# A nanobody interface with a bleomycin resistance protein

The target is a bleomycin resistance protein from Pseudomonadota, possibly a single domain of it. The binder is a 125-residue nanobody, numbered sequentially along its chain rather than by an antibody scheme.

Target sequence: MEHAAPLHATIPVLASLDLDESAAFYSGRLGFTVASRTDDYLIATRDGCELHFWLCGERHIAENTSCYARGDVRALHAEFTQRGLVLPPPVERPWGMRELYVHDPHGNLLKFGEQILTP

Starting nanobody: QVQLVESGGGLVQAGGSLRLACIASGRTSSVRYMAWFRQAPGKEREFVAAIFTFTGSTYYGESVKGRFTISRDNAKNTVYLQMNRLKPEDTAVYFCAAGRGTFYKDGKPDKFDFWGQGTQVTVSS

Predicted complex (target, then binder):
Amino acid sequence: MEHAAPLHATIPVLASLDLDESAAFYSGRLGFTVASRTDDYLIATRDGCELHFWLCGERHIAENTSCYARGDVRALHAEFTQRGLVLPPPVERPWGMRELYVHDPHGNLLKFGEQILTP
Amino acid sequence: QVQLVESGGGLVQAGGSLRLACIASGRTSSVRYMAWFRQAPGKEREFVAAIFTFTGSTYYGESVKGRFTISRDNAKNTVYLQMNRLKPEDTAVYFCAAGRGTFYKDGKPDKFDFWGQGTQVTVSS
Repeated sequence: MEHAAPLHATIPVLASLDLDESAAFYSGRLGFTVASRTDDYLIATRDGCELHFWLCGERHIAENTSCYARGDVRALHAEFTQRGLVLPPPVERPWGMRELYVHDPHGNLLKFGEQILTP
Repeated sequence: QVQLVESGGGLVQAGGSLRLACIASGRTSSVRYMAWFRQAPGKEREFVAAIFTFTGSTYYGESVKGRFTISRDNAKNTVYLQMNRLKPEDTAVYFCAAGRGTFYKDGKPDKFDFWGQGTQVTVSS
């Protein structure tokens, strides 16, 4: 199980059609902080999590990009709707997770999940 | 890309009902939600109702809540607007719209990617 050179993290890289629009959405609607913004790249952080965005000219790439984050799904749903999004309620999945799905303006899918505690 | 065609508009007396339909065709797999808007002469387009295509969750404008019902037939790629207890102020051109990205509470039309040509609803007193 131990590796001589362990991984320390993985970081989702999402596609953006407009980095300014992505920066505004992730900071204003999802509560991220913009950590870096260049002509062709954006880094946003929240709660020790990090997302990267590359400047992309093709919407279908964004529409087929997703990532999964663990968190308090009900609290996130409440926060995001208070920040002005209309989101369906979280869904309970047969594999024991409660999940919230958020599409950004370019079609990237953020999945948020938490384990359902046994009643 | 995505074509939206409305039907079911017409003339109805106050207190009556109409059912609008919107058939979506083309590359519909990226459509995340569909909505109805309306526009009376000299006014801006007003959000009426929306439905999320995956979950079926619905959202309504305040002026129609309790009177209108949005629904979807997934097998036919069709969204309906059942309009009950119609009032003369419901008179408008009704537009079907579809969006691929984020749906915002403000219901602004500029966030919708695809639009139908509209169907006239006239409610006589």

The site centers on a target loop containing G84, L85, V86 and P88. Around it lie the helical residues F25, R29, R59 and T81, and the stretch from H103 to P105. All structures and effects described here are computed by prediction, and none is measured. Each variant is made from the running best and compared with it.

## The charged residues of CDR3

The first variant is K105W. Binder K105 lies against target T81, G84 and V86, hydrogen bonds to the T81 backbone, and pairs its own backbone with that of G84. The predicted effect is negative, and the model cannot place the nanobody reliably. A rigid indole may be too bulky for the space that lysine occupies.

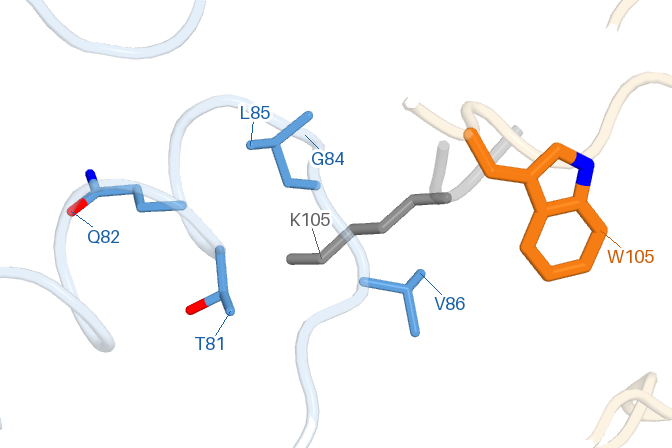
K105W is overlaid on the earlier pose near target T81, G84 and V86, with the old side chain gray, the new one orange and target residues blue. In every panel, a dashed line is a polar contact in that particular model; a bond that most other predictions lack is treated as absent in the text.

In R100N, the residue replaced is a binder arginine that rests against target R59 despite their like charges. Predicted affinity decreases, and no dependable binding geometry emerges. Removing a possible repulsion is evidently not enough, perhaps because arginine also supplies useful contact.

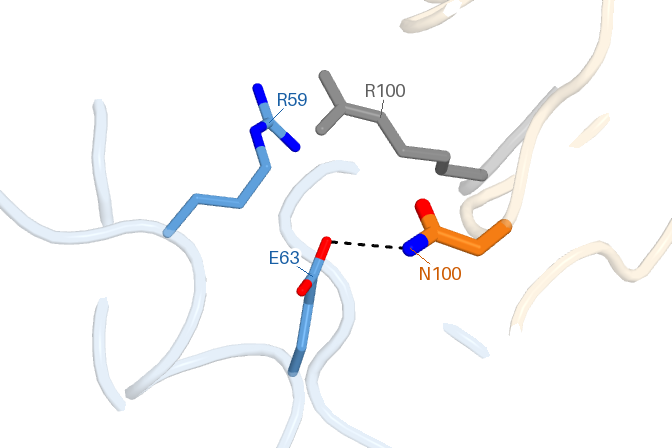
R100N is shown beside target R59 and E63.

## The hydrophobic contacts of CDR2 and CDR3

The next variant combines F54D and T102V. Binder F54, in CDR2, only grazes target R93, while T102, in CDR3, touches target F25 and hydrogen bonds to the backbone of target H103. The pair comes out ahead in the prediction and becomes the running best.

D54 makes no lasting contact. V102 gives up the hydrogen bond but meets target F25, D104 and P105. Valine keeps threonine's branched shape with a methyl in place of the hydroxyl, which plausibly suits the phenylalanine and proline, although neither substitution is tested alone.

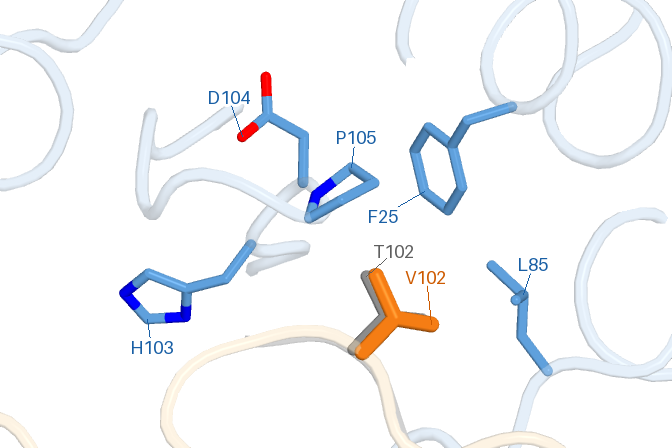
T102V is shown among target F25, H103, D104 and P105.

F52I changes a CDR2 ring that lies across target V86 and P88. Predicted affinity decreases sharply, and the binding orientation becomes uncertain. Isoleucine is also hydrophobic, so the likely loss is the flat surface that spans both residues.

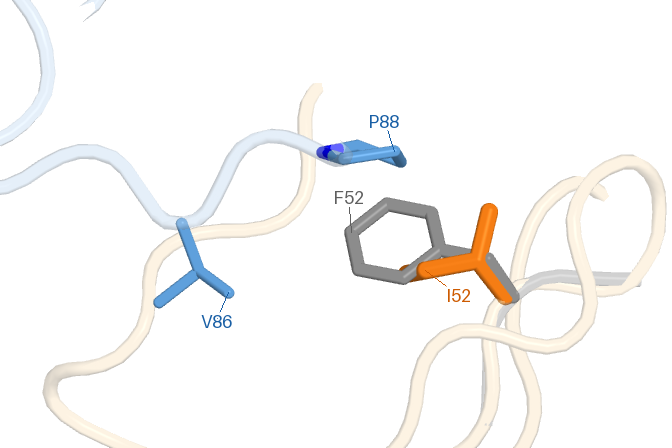
F52I is overlaid on the earlier pose beside target V86 and P88.

S30D and Y59L are introduced together. Binder S30, in CDR1, brushes target E63, and binder Y59, in CDR2, contacts target V86. This variant comes out far behind in the prediction, with no trustworthy placement. Aspartate may repel E63, or leucine may cover V86 less well than tyrosine, and the two effects cannot be separated.

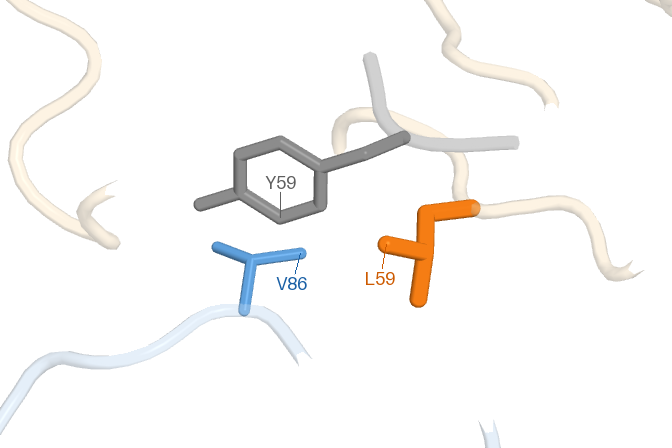
Y59L is shown next to target V86.

Another variant pairs F103W with Y104H. Binder F103 rests on target V86 and shares a backbone hydrogen bond with it, while binder Y104 lies against target R29 and L85. The predicted effect is strongly negative, leaving the complex poorly defined. Tryptophan could crowd the backbone pairing, and histidine offers L85 a smaller, more polar ring, so either could be responsible.

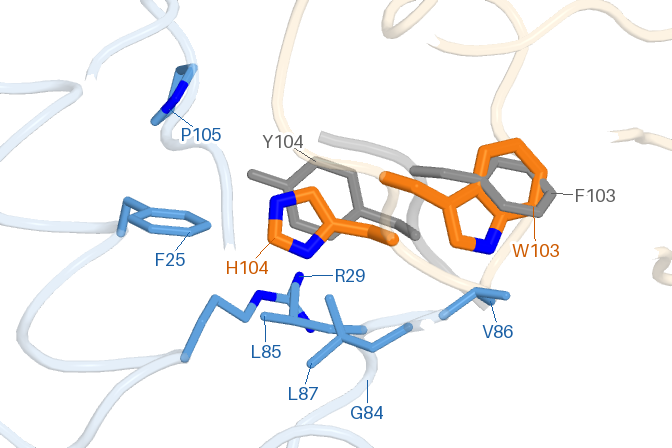
F103W and Y104H are overlaid on the earlier pose near target F25, R29, L85 and V86.

## Side-chain shape along CDR3

V102L lengthens the binder side chain that meets target F25, D104 and P105. Predicted affinity decreases steeply, and the model settles on no clear arrangement. Since threonine and valine both fit, the space probably favors a short residue that branches close to the backbone.

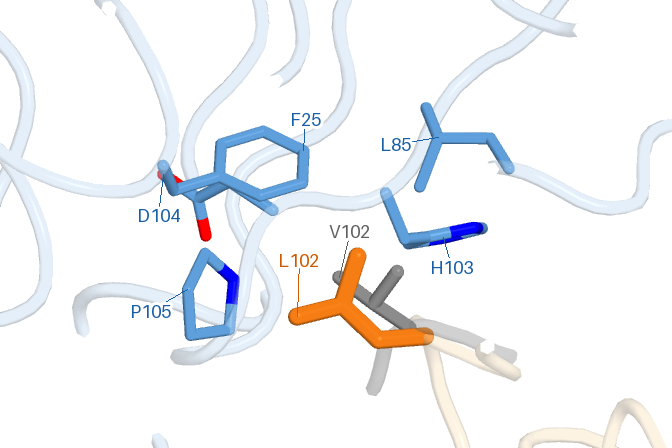
V102L is shown among target F25, H103, D104 and P105.

K105L returns to the binder lysine beside target T81, G84 and V86. In the prediction it comes out far behind, again without a reliable docking position. Leucine cannot make lysine's side-chain hydrogen bond, and its forked end may fit poorly against the loop, though the cause is uncertain.

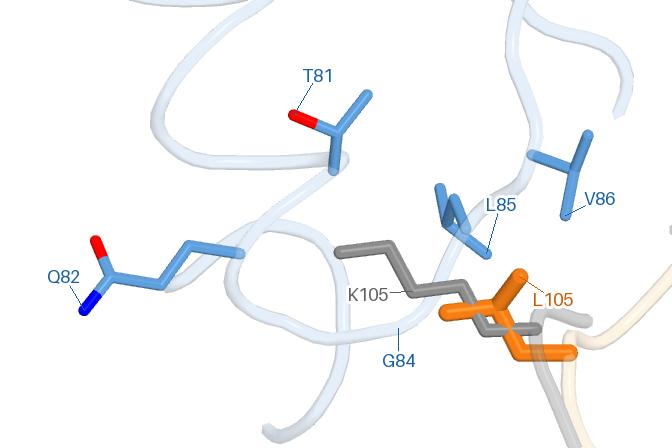
K105L is shown beside target T81, G84 and V86.

F103H alters the binder's phenyl ring on target V86, this time leaving Y104 intact. The predicted effect is large and negative, and the interface can no longer be modelled with confidence. A polar imidazole is probably a poor partner for the methyl groups of valine.

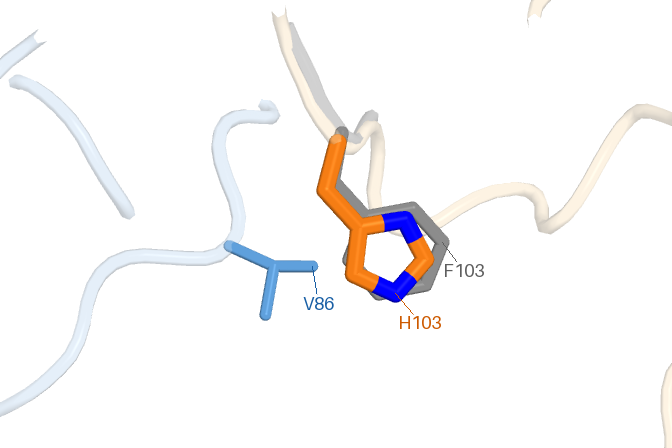
F103H is shown next to target V86.

With R100L, a hydrophobic residue replaces the binder arginine alongside target R59. Predicted affinity decreases greatly, and the nanobody's position is unresolved. Both neutral replacements so far are shorter than arginine, suggesting that its reach or its charged head matters more than the repulsion.

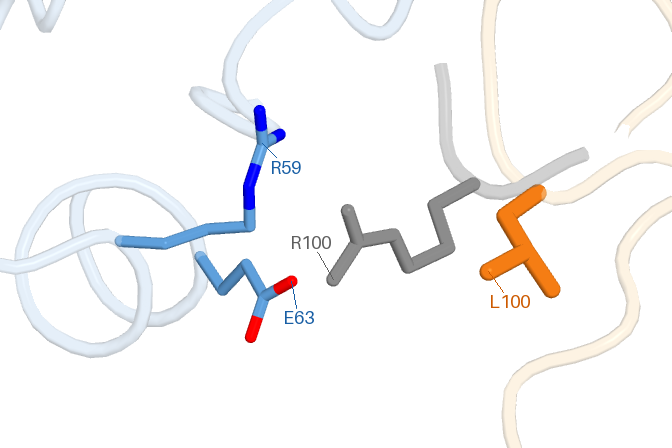
R100L is shown beside target R59 and E63.

## CDR1, CDR2 and the periphery

T55S removes a methyl group from a CDR2 residue touching target P88. The predicted effect is positive, and the substitution joins the running best. S55 still touches P88, so the contacts do not explain the gain, although a smaller side chain may let the loop settle more easily.

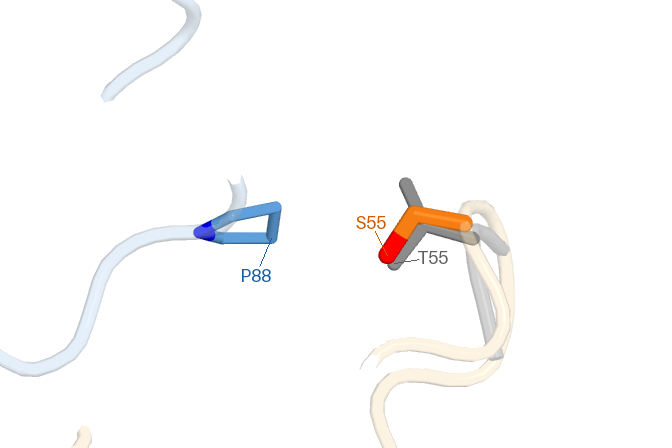
T55S is shown against target P88.

R32H is combined with F52Y. Binder R32, in CDR1, lies against target H103 and hydrogen bonds to it, while binder F52 covers target V86 and P88. The combination comes out far behind in the prediction.

Both new residues keep these contacts, and Y52 even adds a hydrogen bond to the V86 backbone. Elsewhere, binder V102 loses target D104 and P105 and picks up L85, while binder Y104 gains target F25. This shift in CDR3 may outweigh the added bond, but it cannot be assigned to either substitution.

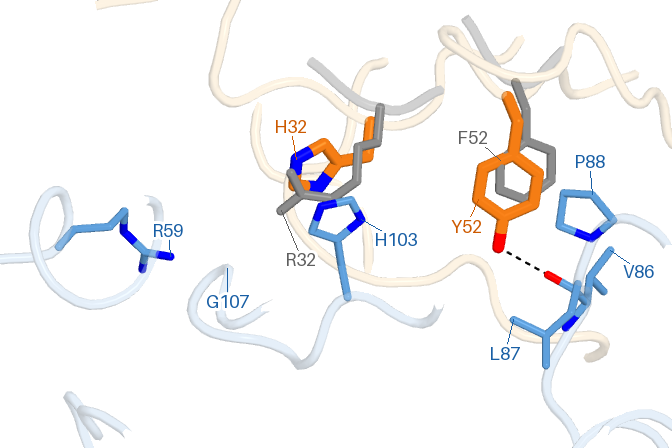
R32H and F52Y are shown with target V86, P88 and H103.

Y33F and K111D change binder residues in CDR1 and CDR3 that have no persistent contact with the target. Predicted affinity increases, and both are carried forward. Neither new residue forms a stable contact either. An indirect effect on loop shape or overall charge is possible, but the interface offers no explanation.

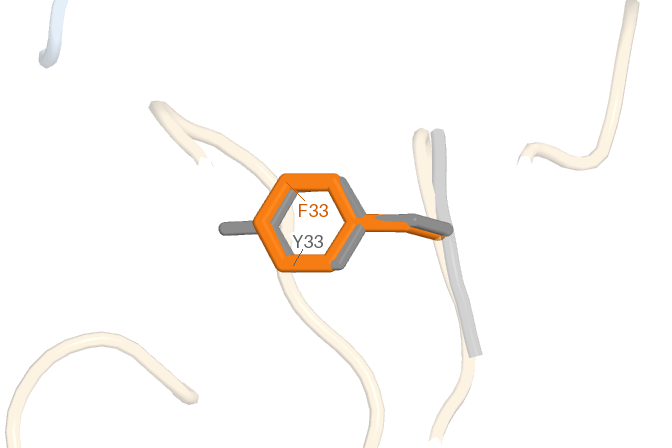
Y33F is shown with no target residue close enough to be drawn.

## CDR3 and the neighboring R32

F103L places an aliphatic side chain where the binder's phenylalanine rests on target V86 and pairs with its backbone. This variant comes out ahead in the prediction and becomes the running best. L103 preserves both interactions, and binder R100 gains a hydrogen bond from its backbone to target R59. Set beside the histidine and tryptophan variants, this suggests that the position needs a moderately sized nonpolar group and can do without a ring.

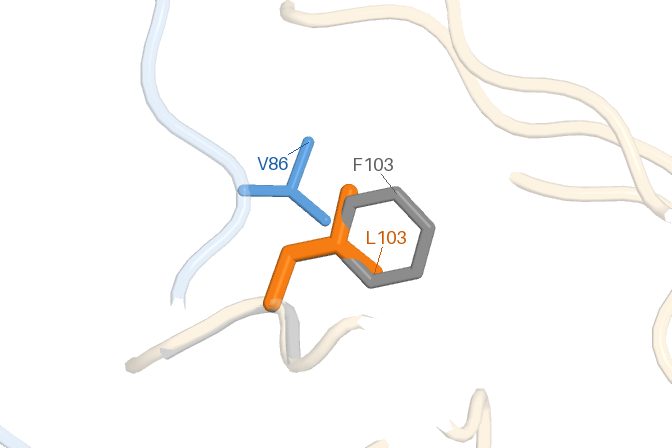
F103L is shown next to target V86.

K105V shortens the binder residue that contacts target T81, G84 and V86. Predicted affinity is essentially unchanged, and the running best keeps its lysine. V105 loses T81 but retains the backbone bond to G84 and the contacts with G84 and V86.

The charge and the bond to T81 therefore appear dispensable in this design. Shape may explain why valine is tolerated where leucine and tryptophan are not, although those were tested in earlier backgrounds.

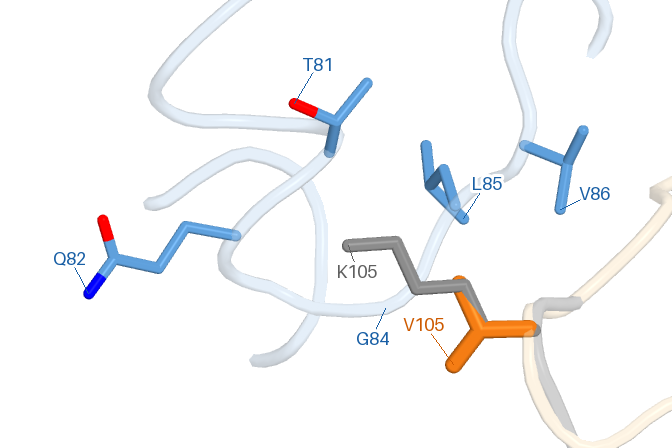
K105V is shown beside target T81, G84 and V86.

G101A adds a methyl group to a binder glycine that only skims target R59, H103, D104 and P105. The predicted effect is neutral, so glycine stays. A101 makes contact with P105, but binder R100 loses its backbone bond to R59, and the two changes may cancel.

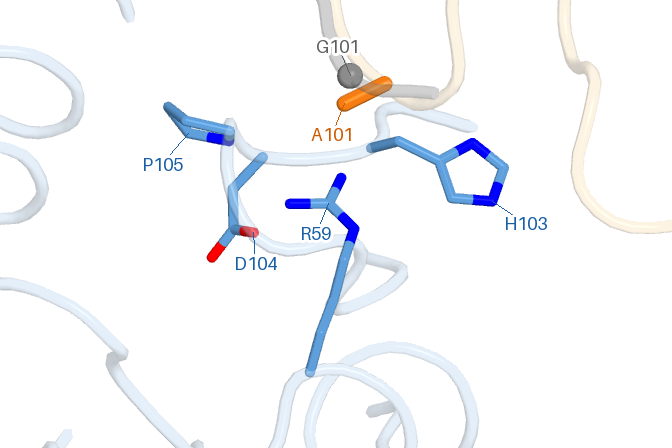
G101A is shown among target R59, H103, D104 and P105.

R32I and R100Y replace two binder arginines. R32 touches and hydrogen bonds to target H103, while R100 lies against target R59 and bonds to it through the backbone. The variant comes out behind in the prediction. I32 and Y100 still touch their respective partners, but both hydrogen bonds disappear. Their loss is a plausible cause, though the share of each substitution is unknown.

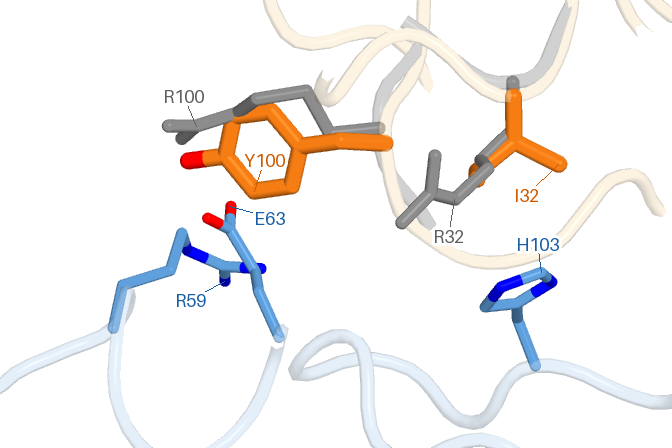
R32I and R100Y are shown with target R59, E63 and H103.

## What the target favors

The best design overall carries Y33F, F54D, T55S, T102V, F103L and K111D. It comes out far ahead of the starting nanobody in the prediction, with a confidently modelled interface.

Final nanobody: QVQLVESGGGLVQAGGSLRLACIASGRTSSVRFMAWFRQAPGKEREFVAAIFTDSGSTYYGESVKGRFTISRDNAKNTVYLQMNRLKPEDTAVYFCAAGRGVLYKDGKPDDFDFWGQGTQVTVSS

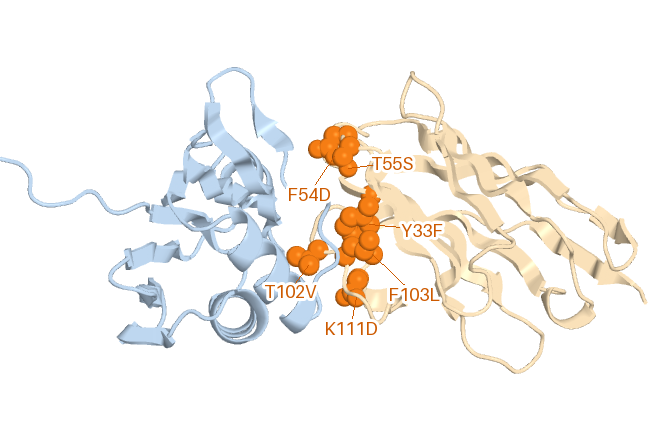
The final complex is shown with the target pale blue, the binder pale orange and the side chains that differ from the start as orange spheres.

The predictions favor a CDR3 that pairs its backbone with target G84 and V86 and presents closely fitted side chains. On the binder, that means a compact valine at 102 against target F25 and P105, leucine at 103 against V86, and lysine or valine at 105. Y104 is retained against target R29 and L85, although it is never changed alone.

In CDR2, the predictions favor phenylalanine at 52 across target V86 and P88, and a small serine at 55. Binder S57 and Y59 complete this patch. Binder R32 and R100 are best kept beside target H103 and R59, with firmer evidence for R100.

The substitutions to avoid in the binder are leucine at 102, histidine at 103, leucine or tryptophan at 105, isoleucine at 52, and asparagine or leucine at 100. In these models, neither an extra hydrogen bond nor the removal of a like charge is enough on its own to guarantee an improvement.